# Side-chain replacements in a nanobody designed against PqqD

The target is coenzyme PQQ synthesis protein D (PqqD) from Actinomycetes: MRVQRVPADDLLVRDGETALLVDGMAVRLSELSAAIYDLTEEMVEVERLARELEAHFGAPEGSTSMDATGHAVTELLRHGVLRSDP

The starting binder is a nanobody (VHH): QVQLQESGGGLVQAGGSLRLSCAASEHIPNILGLGWFRQAPGKEREFVAAIELYVSKTYYADSVKGRFTISRDNAKRTQYLQMSSLKPEDTAVYYCAARTDVLLYTDEEDYAYWGQGTQVTVSS

Computed backbone of the complex, before any changes:
């Protein structure tokens, strides 16, 4: 599965917090989702995304990096922050 | 069915400290964050603190920064809110919450699981 961020109309970073303007809606990102957004400028395989997140943050507690990343991607797709290949 | 249960609330004098605890009855699958909210009488429920579980980042409302600390004990599936330098304006019912969503750590709509609340009363 490959995913890419949907281009935002605007982006604001304040006090370590990131907000996007997407389709007229303000969307505030967690640190994890902001990192995924940064890494998905181009279309990328979710498995590679999981490896890059683990390299940066280490392995998550109580889960695998692939499972945690897969879940985060699923939620970002639902919010329209990411899109996937058909 | 997952239940969250707060404990540790009570009456305390201004300047005092309390530690709130929140335990989950069972494992929450795909959990990404934990949070605390509070509601004073006649006011809307407001964000207090949150912690992201994968990246271990903490977030605080401006009104509690430097006085409150959120943490968790993974082995016990328990989160804590350490409250210090308490003020009468901290008087509220405090709710713990858990989210599986990756967006918005401060909006209550992002949290799928909620406790029943515990009263904290700070006397002057």

The site spans a target strand (V27 to L29), the adjoining S30 to S33, a helix and loop from L53 to G62, and a helix from S65 to H79. All structures and binding outcomes here are predictions, not measurements. Numbering is sequential along each chain, with no antibody scheme applied. Each variant is built on and compared with the incumbent, the best design so far.

## 1. E52F and Y59V

With E52F and Y59V in CDR2, computed binding goes down sharply. Binder E52 normally hydrogen-bonds to the backbone of target E31 and L32, and binder Y59 to that of E31. Neither new side chain can form such bonds, and no reliable binding pose emerges. Their separate effects are unresolved.

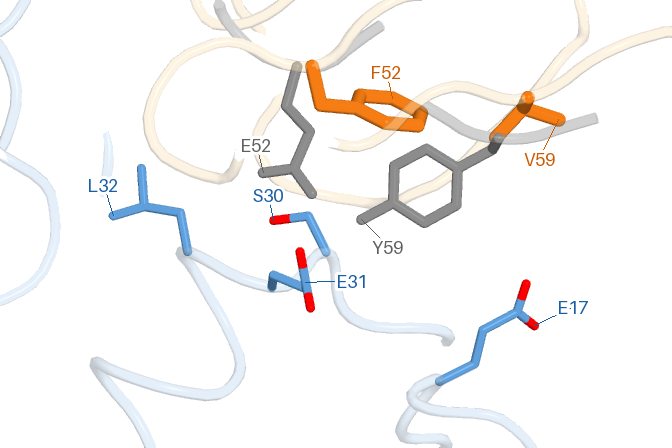
E52F and Y59V near target S30, E31 and L32, with old side chains gray, new ones orange and target residues blue. Dashes in these pictures mark polar contacts in a single prediction; the discussion ignores those that don't recur across predictions.

## 2. N30K and Y54A

Pairing N30K in CDR1 with Y54A in CDR2 sends computed binding far down. In the incumbent, binder N30 touches target H71, while the Y54 ring lies against target L32, F57, P60 and A68. The variant cannot be placed with confidence. Losing the ring is a plausible cause, but the lysine may also contribute.

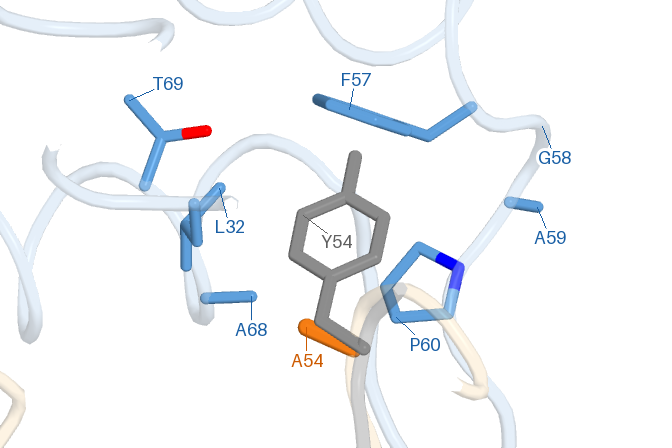
Y54A with target L32, F57, P60 and A68.

## 3. L103Y

L103Y in CDR3 leaves computed binding about level. Tyrosine meets the same target residues as leucine: V27, L29 and H79. This patch seems to accept either bulky side chain, and the incumbent keeps leucine.

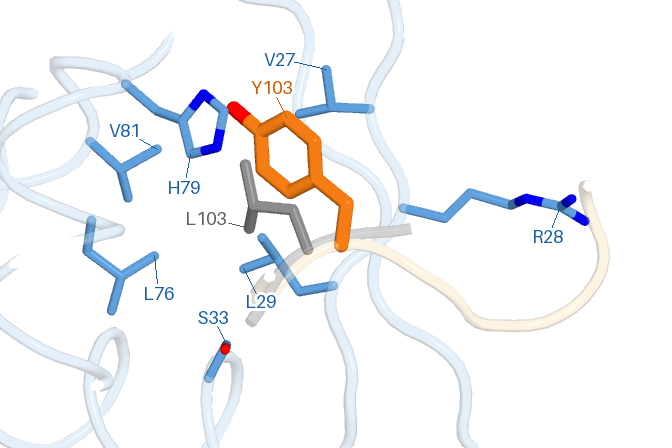
L103Y with target V27, L29 and H79.

## 4. N30A and V102T

Computed binding goes down with N30A and the CDR3 replacement V102T. Alanine still touches target H71 but loses the backbone hydrogen bond to it. Threonine adds side-chain hydrogen bonds to target S30 and S33, and keeps valine's contact with target A72 and L76 but not E75. A hydroxyl may suit this partly nonpolar pocket poorly, though either replacement could be responsible.

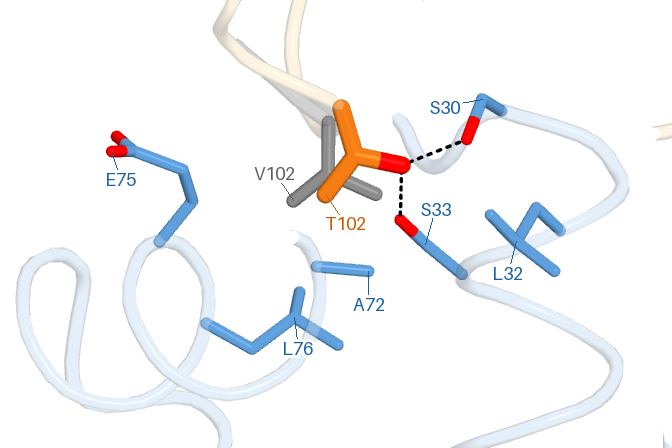
V102T with target S30, S33, A72, E75 and L76.

## 5. D101N

D101N in CDR3 brings computed binding down. The aspartate forms a salt bridge with target R78 and a hydrogen bond with H79, whereas neutral asparagine only grazes H79. Binder L104 also loses its backbone pairing with target R28. The negative charge appears useful despite the nearby target E75.

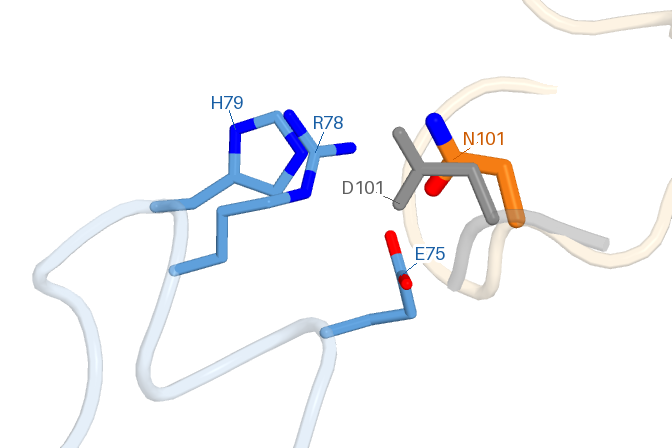
D101N with target E75, R78 and H79.

## 6. E52Y

With E52Y alone, computed binding goes down steeply. No dependable pose remains to inspect. A large ring probably cannot reproduce the glutamate's hydrogen bonds to the backbone of target E31 and L32.

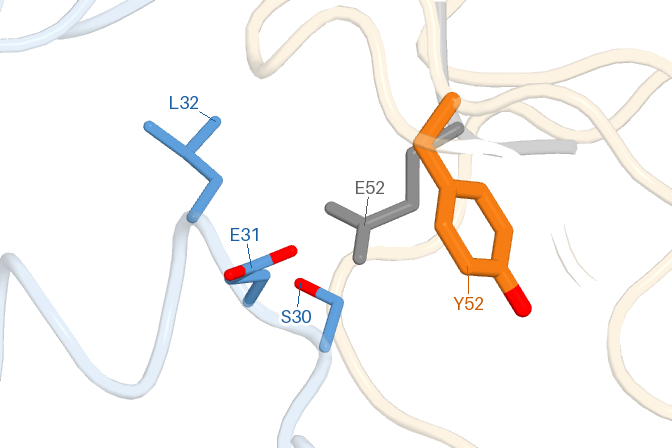
E52Y with target S30, E31 and L32.

## 7. E52K

Reversing the charge with E52K also drives computed binding far down. Binder E52 sits close to the like-charged target E31, so lysine might seem a natural partner, yet the pose becomes uncertain. Accepting hydrogen bonds from the target backbone, which lysine's side chain cannot do, likely matters more than relieving repulsion.

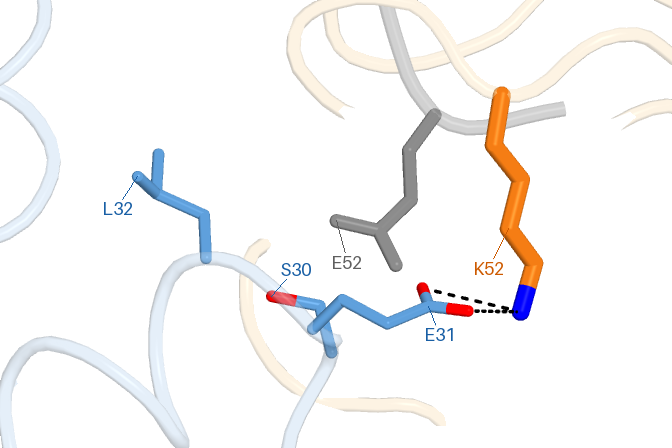
E52K with target S30, E31 and L32.

## 8. T106Q

Computed binding is essentially unchanged by T106Q in CDR3. Both polar side chains hydrogen-bond to target R28, whose flexibility may accommodate either length. Threonine stays.

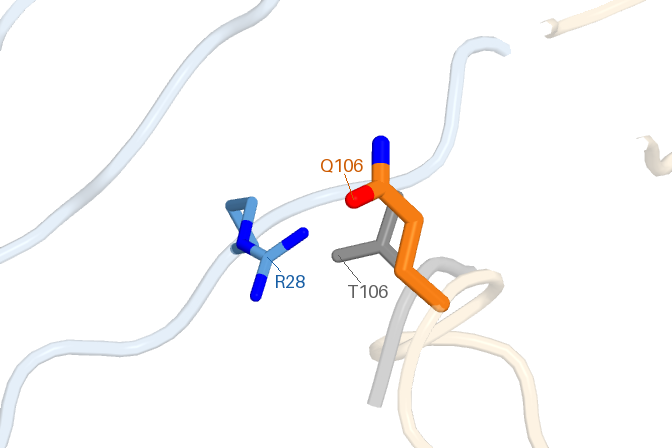
T106Q with target R28.

## 9. V55T

With V55T in CDR2, computed binding goes up, and this variant becomes the incumbent. Threonine has nearly valine's shape and still touches target E31, L32 and F57. Nearby, binder E52 gains a hydrogen bond to target S30 and shifts its packing from S30 and E31 to L32. The benefit may come from this adjustment, or from placing a hydroxyl beside the charged target E31.

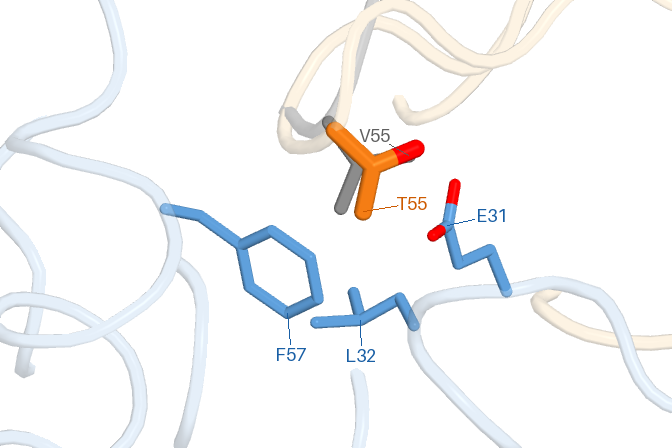
V55T with target E31, L32 and F57.

## 10. E52Q

The conservative replacement E52Q sends computed binding sharply down. Glutamine matches glutamate in size, yet gives no trustworthy pose. This suggests that the hydrogen bonds to target S30 and the E31 and L32 backbone depend on a carboxylate, with its charge and paired acceptor oxygens.

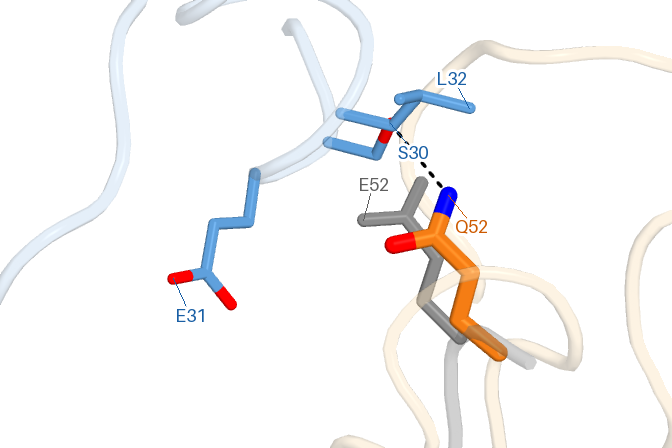
E52Q with target S30, E31 and L32.

## 11. V102D

Computed binding goes down heavily with V102D. Aspartate makes side-chain hydrogen bonds to target S30 and S33 but gives up valine's packing against A72, E75 and L76. The new bonds probably cannot repay the cost of burying a charge in a partly nonpolar pocket near target E75.

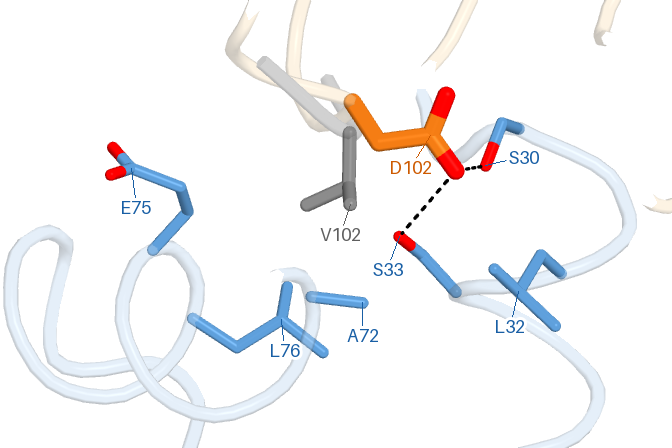
V102D with target S30, S33, A72, E75 and L76.

## 12. D101T and V102Y

Together, D101T and V102Y take computed binding far down. Threonine holds no lasting target contact, so the salt bridge to R78 disappears. Tyrosine touches target A72 and E75 but loses L76 and the backbone hydrogen bonds to S30 and S33. Binder N30, L32 and T100 also lose their contacts with target H71. The ring may be too large, although the missing charge confounds that reading.

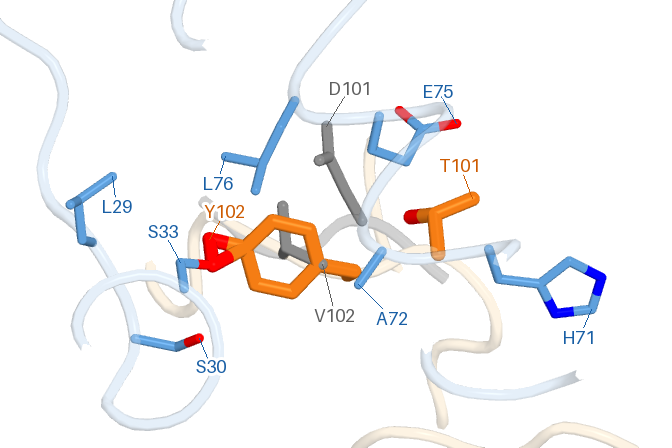
V102Y and D101T with target S30, S33, H71, A72, E75 and L76.

## 13. Y54W

Y54W makes computed binding go up and joins V55T in the incumbent. Tryptophan retains tyrosine's contacts with target L32, L53, F57, P60 and A68, reaches S65, and hydrogen-bonds to the G58 backbone. Binder H27 also comes to rest against target G62. The indole likely fills this mostly nonpolar hollow better while supplying a well-placed NH donor.

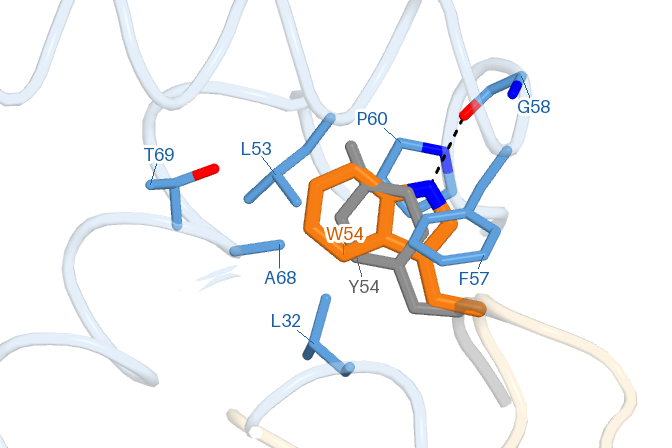
Y54W with target L32, L53, F57, G58, P60 and A68.

## 14. W54Q and K57R

When W54Q is combined with K57R in CDR2, computed binding goes down sharply. Glutamine preserves the hydrogen bond to target G58 but packs only against P60. Arginine touches target E31 just as lysine does. The lost ring contacts are the likelier cause, though neither replacement is tested alone.

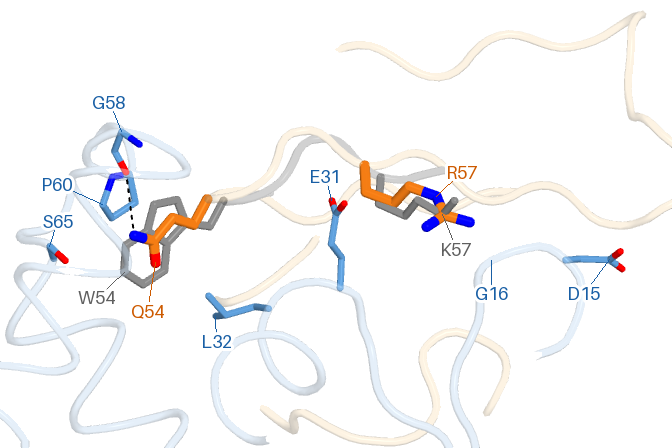
W54Q and K57R with target E31, L32, G58 and P60.

## 15. E52S

Under E52S, computed binding goes down. Serine hydrogen-bonds to target E31 but loses glutamate's bonds to S30 and the target backbone. Binder T55 and Y59 gain hydrogen bonds to target E31. The penalty is milder than for tyrosine, lysine or glutamine, perhaps because a small residue leaves its neighbors room to compensate.

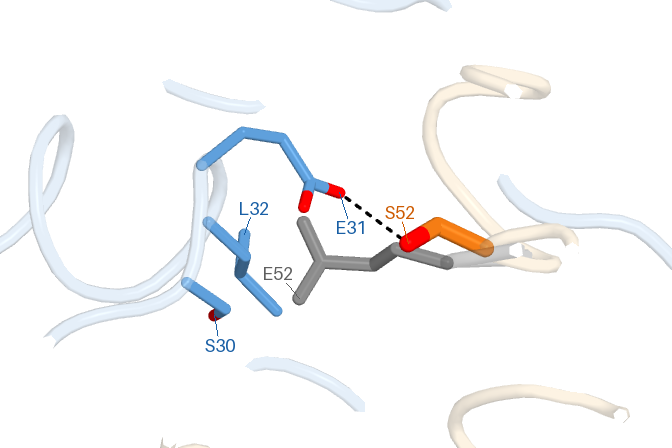
E52S with target S30, E31 and L32.

## 16. K57G

Computed binding also goes down with K57G. The binder's lysine rests against target E31, which glycine scarcely reaches. Lost contact, lost positive charge beside an acid, or a more flexible CDR2 could each contribute.

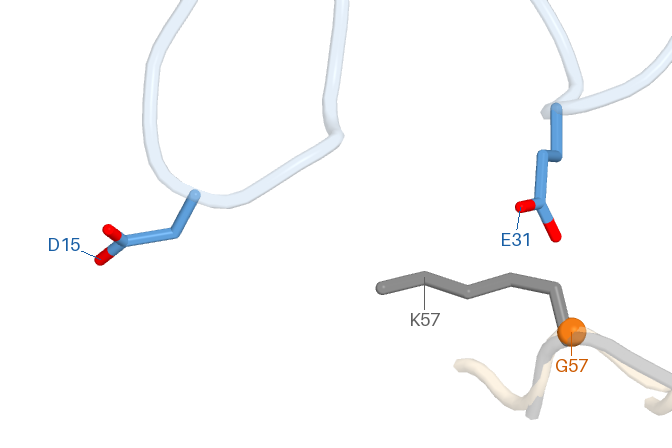
K57G with target D15 and E31.

## 17. I31A and R99S

With I31A in CDR1 and R99S in CDR3, computed binding goes up, and both enter the incumbent. Binder I31 has no persistent target contact and R99 only brushes target S30; neither new residue makes lasting contact. Elsewhere, binder V102 gains packing against target L32 and S33, and binder L104 against target L29, while W54 loses target F57. Smaller side chains may let CDR3 settle closer, but the contacts do not show which replacement helps.

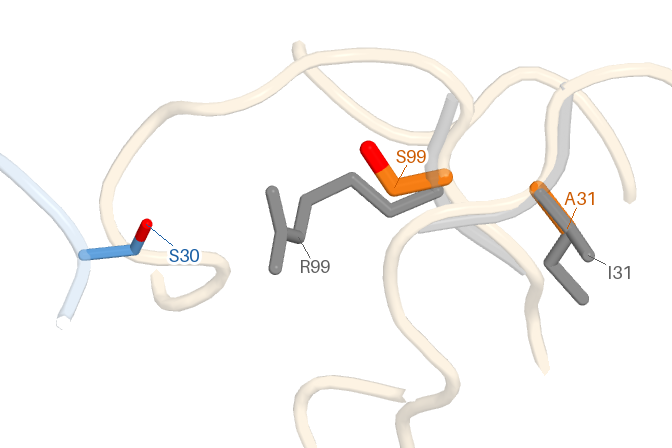
R99S and I31A with target S30.

## The final design

The best design carries I31A, Y54W, V55T and R99S. Its interface is confidently modelled, and its computed binding is far above that of the start.

Its sequence is: QVQLQESGGGLVQAGGSLRLSCAASEHIPNALGLGWFRQAPGKEREFVAAIELWTSKTYYADSVKGRFTISRDNAKRTQYLQMSSLKPEDTAVYYCAASTDVLLYTDEEDYAYWGQGTQVTVSS

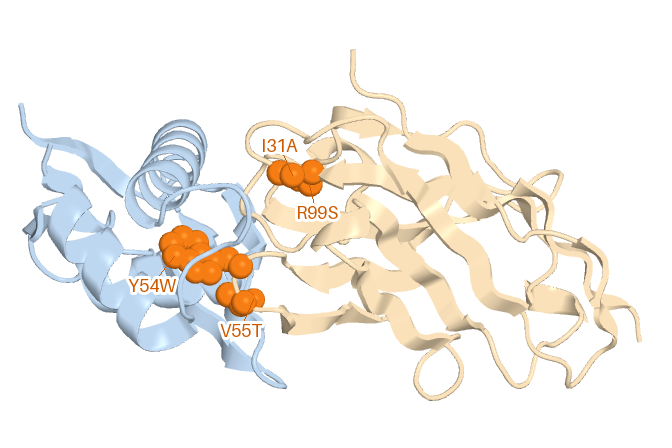
The final complex, with the target pale blue, the binder pale orange and side chains that differ from the start as orange spheres.

## What the predictions favor

In CDR2, the predictions favor glutamate at binder position 52, bonding to target S30 and the adjacent backbone despite the nearby acid E31. They favor a large aromatic at 54, preferably tryptophan, in the hollow lined by target L32, L53, P60 and A68. Threonine at 55 and lysine at 57 suit the surface around target E31.

In CDR3, they favor aspartate at 101 facing target R78 and H79, and compact, nonpolar valine at 102 against target A72 and L76. Position 103 accepts leucine or tyrosine, and 106 threonine or glutamine. Small residues at binder 31 and 99 are favored as a pair.

The changes to avoid are replacing either binder acid, E52 or D101, removing the ring at 54, putting glycine at 57, and placing aspartate, or possibly a bulky ring, at 102. New hydrogen bonds at 102 do not appear to make up for lost nonpolar packing.